A nanobody against bacterial coproporphyrinogen oxidase

The target is a bacterial coproporphyrinogen oxidase, with the sequence: MKPDAHHVKQFLLRLQDDICQTLSAVDGANFVEDSWRREAGGGGRSRVLRNGGIFEQAGVNFSHVHGDAMPASATAHRPELAGRSFEAMGVSLVVHPHNPYIPTSHANVRFFIAEKPGADPVWWFGGGFDLTPYYGFEEDAVHWHRTARDLCQPFGDDVYPRYKKWCDDYFFLKHRNEQRGIGGLFFDDLNTPDFDHCFAFMQAVGNGYTEAYLPIGRTTQSYGLGRAGA

The starting nanobody, numbered sequentially along its chain like the target, is: EVQLVESGGGLVQAGGSLRLSCAASGSILGADNVGWYRQAPGKQRVVVASIDFVDRTYYSNSVKGRFTISRDNAKNTVYLQMNSLKPEDTAVYYCWLNIAAALDYWGQGTQVTVSS

All structures and outcomes here are computational predictions, and none comes from an experiment.

In the first trial, Tyr58→Phe in CDR2 renders the binder no more or less sticky in the model. The tyrosine rests against target His175 and hydrogen-bonds to Glu178, whereas phenylalanine, lacking the hydroxyl, only grazes them. Elsewhere, binder Leu29 picks up contact with target Asp34, and binder Arg56 with target Val94. The hydroxyl appears dispensable, and the starting design remains the parent sequence.

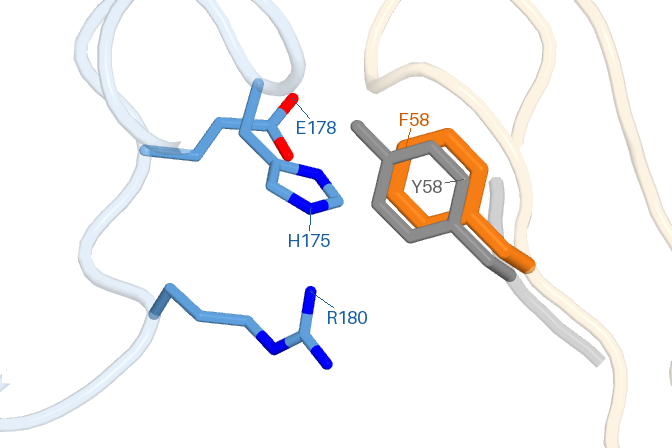
Tyr58→Phe near target His175, Glu178 and Arg180, with the old side chain in gray, the new one in orange and target residues in blue. Only one of the repeated predictions is pictured each time, with dashes for its possible hydrogen bonds; the text follows the consensus of the predictions, so the two can differ.

Leu103→Ser in CDR3 is expected to lower affinity for the target. Leucine lies against Phe86, Ala88 and Phe112, a nonpolar patch on the target's strands, while the small, polar serine finds no lasting partner. The binder shifts, and its Ala100, Ala101 and Tyr105 lose contacts. A new salt bridge from binder Arg56 to target Glu56 apparently cannot compensate, and the mutation is dropped.

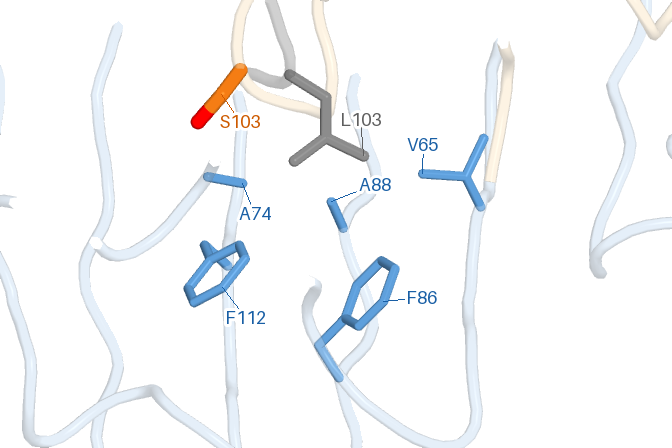
Leu103→Ser, shown with target Phe86, Ala88 and Phe112.

Variant Asp52→Tyr, in CDR2, is predicted to be strongly affinity-lowering. The aspartate only brushes target Val94, and the tyrosine only brushes His106, so the damage seems to be indirect. Neighboring binder Phe53 trades target Val48 and Val60 for Ser92 and Leu93, and binder Asp32 loses its hydrogen bond to target Asn61. The bulky ring probably disturbs the seating of the residues around it. The parent sequence stands.

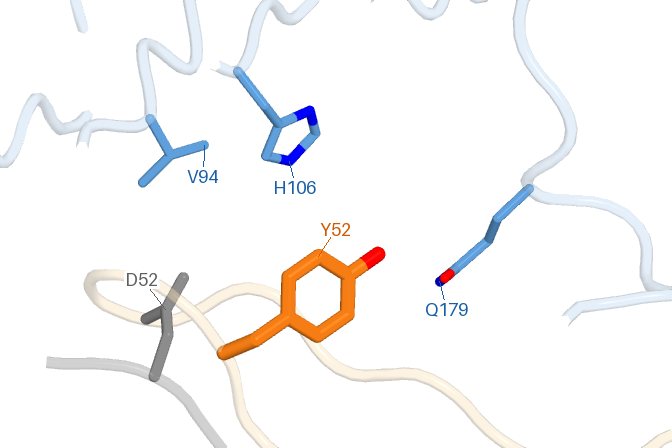
Asp52→Tyr, shown with target Val94, His106 and Gln179.

Asp32→Tyr in CDR1 makes the modelled binder far less sticky toward the target. The short carboxylate hydrogen-bonds to target Asn61 and Ser92, polar residues on the strands. Tyrosine merely leans on Ser92 and forms neither bond. Covering these polar groups without pairing them is likely to be costly, and Asp32 is retained.

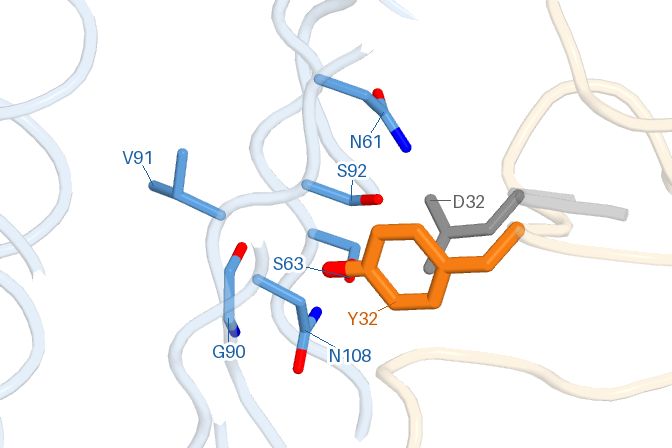
Asp32→Tyr, shown with target Asn61, Ser63, Ser92 and Asn108.

Arg56→Tyr in CDR2 is expected to raise affinity. Both side chains pack against target His96, so the contacts alone do not explain the gain. One possibility is that a neutral residue is easier to accommodate than a long, positively charged one in a loop that also engages target Arg50. The Tyr56 variant becomes the parent sequence.

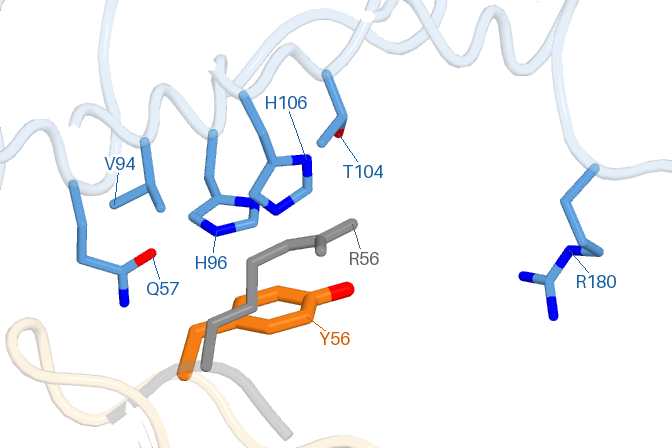
Arg56→Tyr, shown with target Gln57, Val94, His96 and His106.

The Leu103→Asn variant is classed by the prediction as sharply affinity-lowering. Asparagine is close to leucine in size but polar, and it leaves the target's Phe86, Ala88 and Phe112. In an altered pose it hydrogen-bonds to target Gln57 and touches Val94, while binder Val46, Phe53 and Ile99 each give up contact. Taken with the serine result, this suggests that nonpolar character at position 103 helps hold the binder in place. Leucine stays.

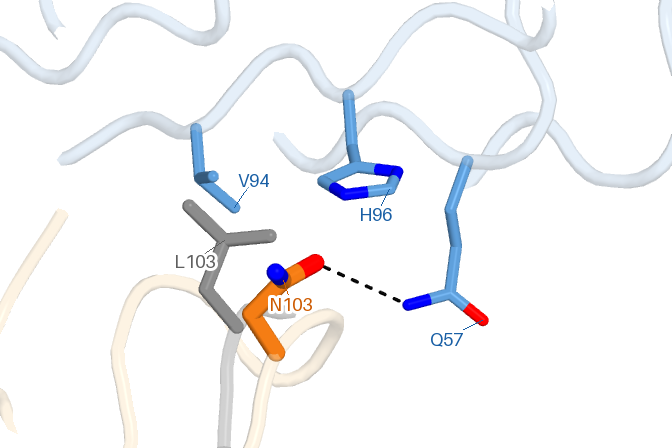
Leu103→Asn, with the old binder laid onto the new pose, shown with target Gln57, Val94 and His96.

Asp104→Glu in CDR3 leaves the binder about as sticky as before, according to the model. Aspartate makes only glancing contact with target Ser73, and the longer glutamate has no consistent partner. The charge is conserved and there is little contact to lose, which may explain the indifference. The parent sequence is unchanged.

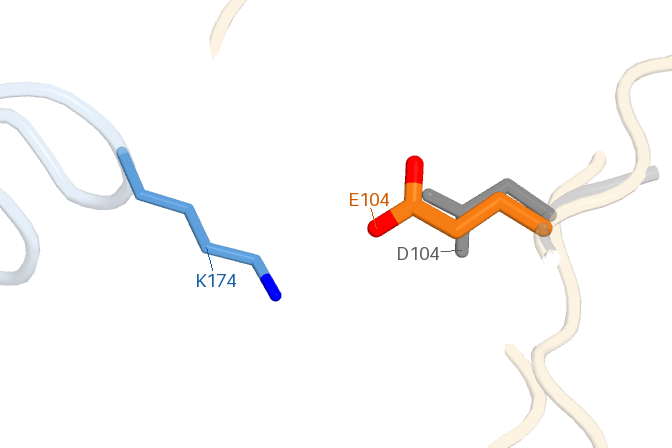
Asp104→Glu, shown with target Lys174.

Tyr58→Lys is expected to leave affinity essentially intact. In the current parent sequence the tyrosine lies against target His175, and lysine gives this up for a faint contact with His106. Exchanging the ring for a flexible, charged chain at no evident cost suggests that the His175 contact contributes little. The mutation is not carried forward.

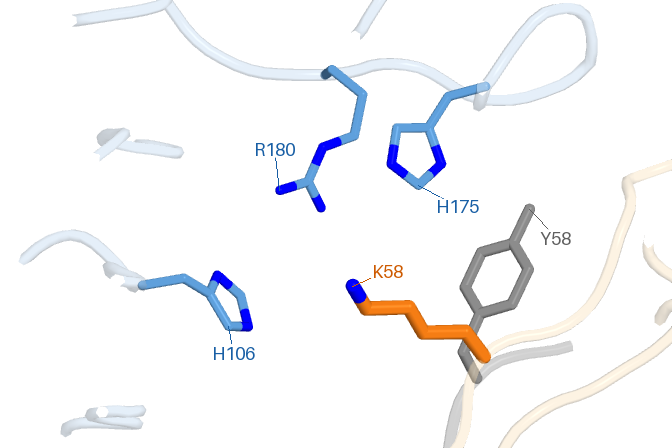
Tyr58→Lys, shown with target His106, His175 and Arg180.

Variant Ile99→Trp, in CDR3, is computed to be affinity-enhancing. Isoleucine reaches only target Val65, whereas tryptophan keeps that contact and extends to Trp36 and Arg38. A broad indole ring is well suited to lying against both aromatic and arginine side chains. Binder Leu103 adjusts, leaving target Ala88 and Phe112 for Pro71, but the added surface at position 99 appears to outweigh any loss. Trp99 joins Tyr56 in the parent sequence.

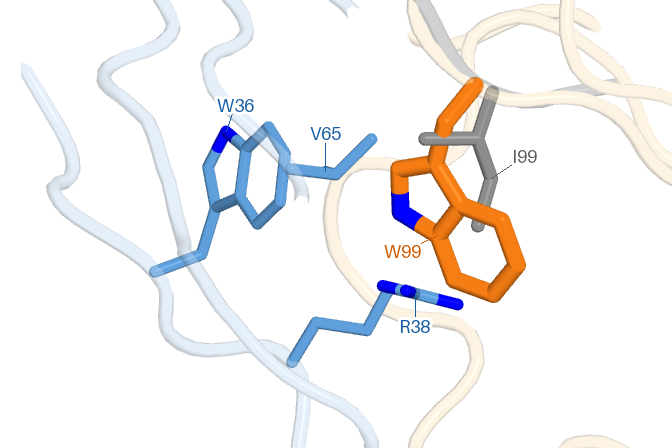
Ile99→Trp, shown with target Trp36, Arg38 and Val65.

Asp32→Tyr, tried again on this new parent sequence, renders the binder much less sticky in the prediction. As before, hydrogen bonds to target Asn61 and Ser92 give way to simple packing on Ser92. This time binder Phe53 also loses target Ser92, and binder Ala100 loses Met89. The same penalty in two backgrounds points to a local need for the aspartate, which is kept.

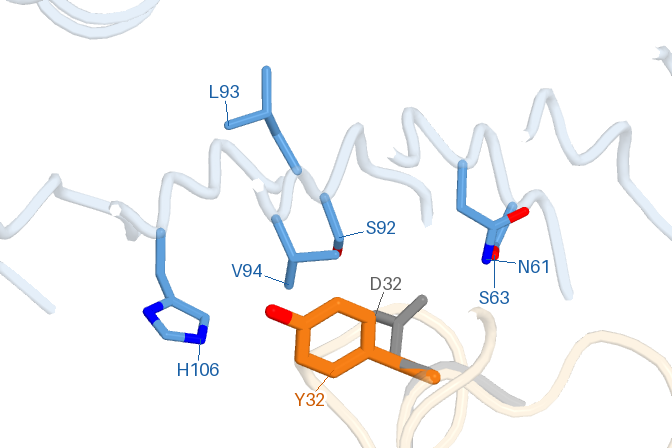
Asp32→Tyr, shown with target Asn61, Ser92, Val94 and His106.

Ala100→Val in CDR3 is expected to increase affinity. Valine sits on the same target residues as alanine, Ala88 and Met89, and its extra methyl groups probably fill the space more completely. Further along the loop, binder Ala102 gains contact with target Phe112 and Leu103 returns to it, so the benefit may include a better seating of CDR3 as a whole. Val100 is added to the parent sequence.

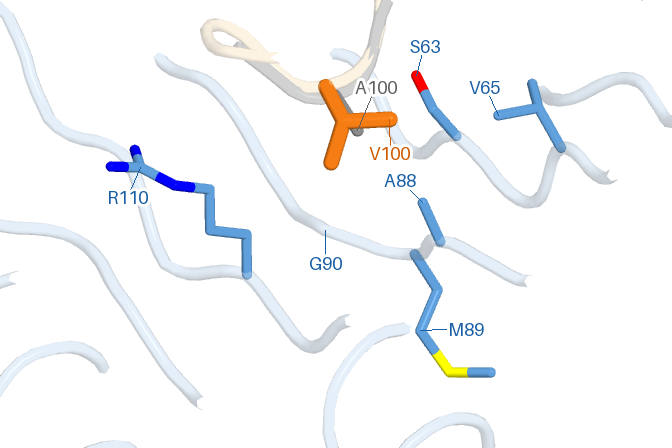
Ala100→Val, shown with target Val65, Ala88, Met89 and Arg110.

The model marks Val54→His, in CDR2, as strongly affinity-lowering. Valine nestles among target Val48, Gln57 and Val94, with its backbone hydrogen-bonded to Arg50. Histidine keeps all of this, and adds contact with Gly59 and a backbone hydrogen bond to Gln57. However, adjacent binder Phe53 loses its hold on target Ser92 and Val94. The larger, more polar ring may crowd a site suited to a compact hydrocarbon, so extra contacts need not mean a better fit. Valine is retained.

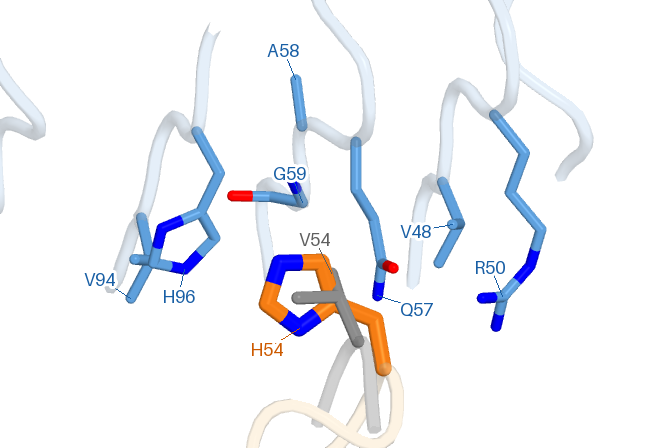
Val54→His, shown with target Val48, Arg50, Gln57, Gly59 and Val94.

Ser27→Thr in CDR1 makes the binder neither more nor less sticky in the calculation. Either residue forms a backbone hydrogen bond with Glu39 in a target loop, an interaction that need not depend on the side chain. Threonine adds some packing on Glu39, and binder Val100 comes against target Arg110, without evident benefit. The parent sequence keeps serine.

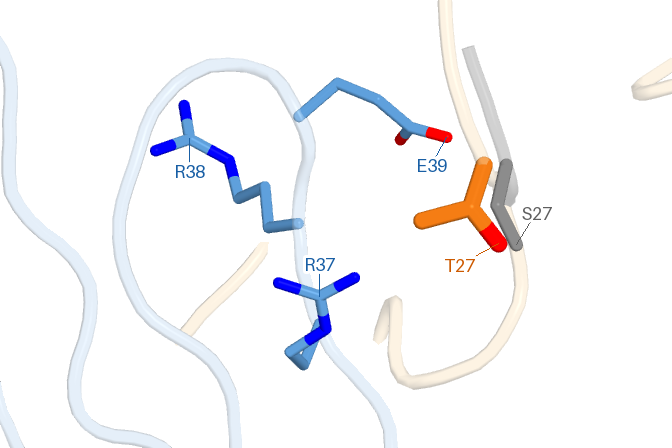
Ser27→Thr, shown with target Arg37, Arg38 and Glu39.

Tyr56→Ser is expected to preserve affinity. Serine still touches target His96 and also hydrogen-bonds to it, while binder Val100 again meets target Arg110. An aromatic ring is thus apparently unnecessary here. The earlier gain may owe more to removing arginine than to adding tyrosine, although serine's hydrogen bond could also be making up for the lost ring. Tyr56 remains in the parent sequence.

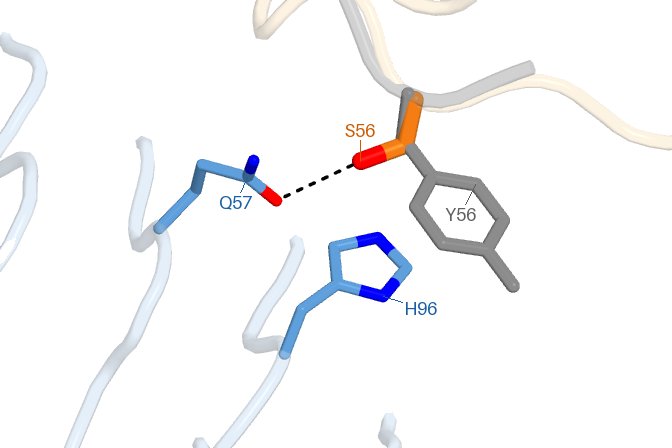
Tyr56→Ser, shown with target Gln57 and His96.

Variant Tyr58→Leu is predicted to be affinity-preserving. In this parent sequence the tyrosine both rests on target His175 and hydrogen-bonds to it, while leucine keeps no regular contact with the target. With phenylalanine and lysine also tolerated, position 58 seems to contribute little despite its visible interactions. The mutation is not adopted.

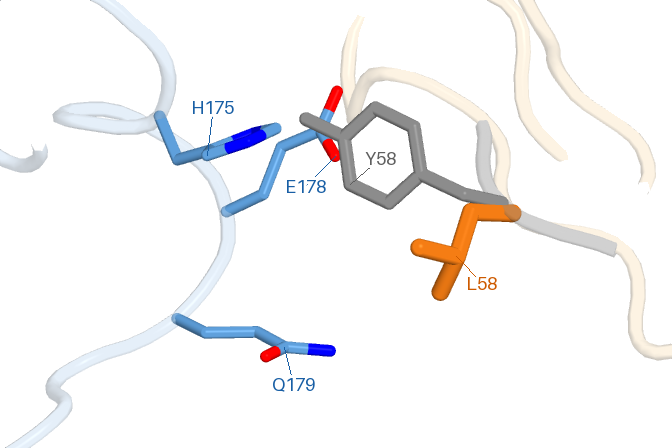
Tyr58→Leu, shown with target His175, Glu178 and Gln179.

The best design overall carries Arg56→Tyr, Ile99→Trp and Ala100→Val. It is predicted to bind far better than the starting nanobody, and its interface is modelled with confidence. Its sequence is: EVQLVESGGGLVQAGGSLRLSCAASGSILGADNVGWYRQAPGKQRVVVASIDFVDYTYYSNSVKGRFTISRDNAKNTVYLQMNSLKPEDTAVYYCWLNWVAALDYWGQGTQVTVSS

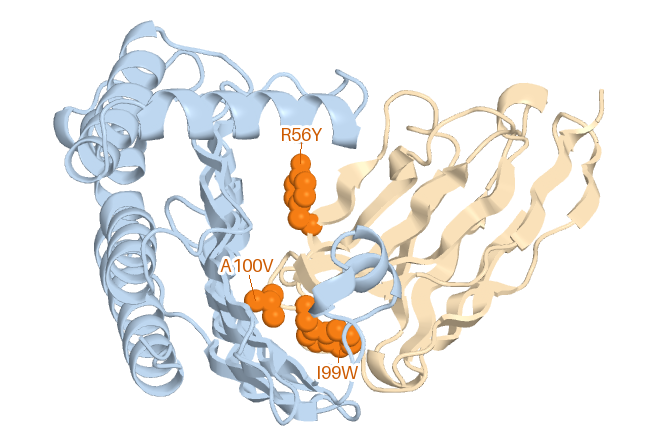
The whole final complex, with the target in pale blue, the binder in pale orange and the side chains that differ from the start as orange spheres.

For this target, the predictions favor a binder that covers the face of the strands with nonpolar CDR3 side chains. Position 99 benefits from a large aromatic against target Trp36 and Arg38, and position 100 from a small branched residue on Ala88 and Met89. Position 103 does best with leucine near target Phe86, Phe112 and Pro71. The polar replacements tried there shift the pose and are best avoided.

In CDR1 and CDR2, the predictions favor close fit over added bulk. Binder Asp32 should keep its hydrogen bonds to target Asn61 and Ser92, and position 54 should stay compact and nonpolar against target Val48 and Val94. Binder Asp52, which hydrogen-bonds to target His96 in the final model, is also worth keeping. Tyrosine at 32 or 52 and histidine at 54 all incur large predicted losses, often with a disturbance of binder Phe53. That residue, lying across target Gly59 to Asn61, and binder Asp55, in a salt bridge with target Arg50, both look important, though neither is tested by mutation.

At binder position 56, beside target His96, a neutral residue such as tyrosine or serine appears preferable to arginine. Position 58 accepts varied side chains, and positions 27 and 104 accept conservative changes, with no predicted gain from any of those tried.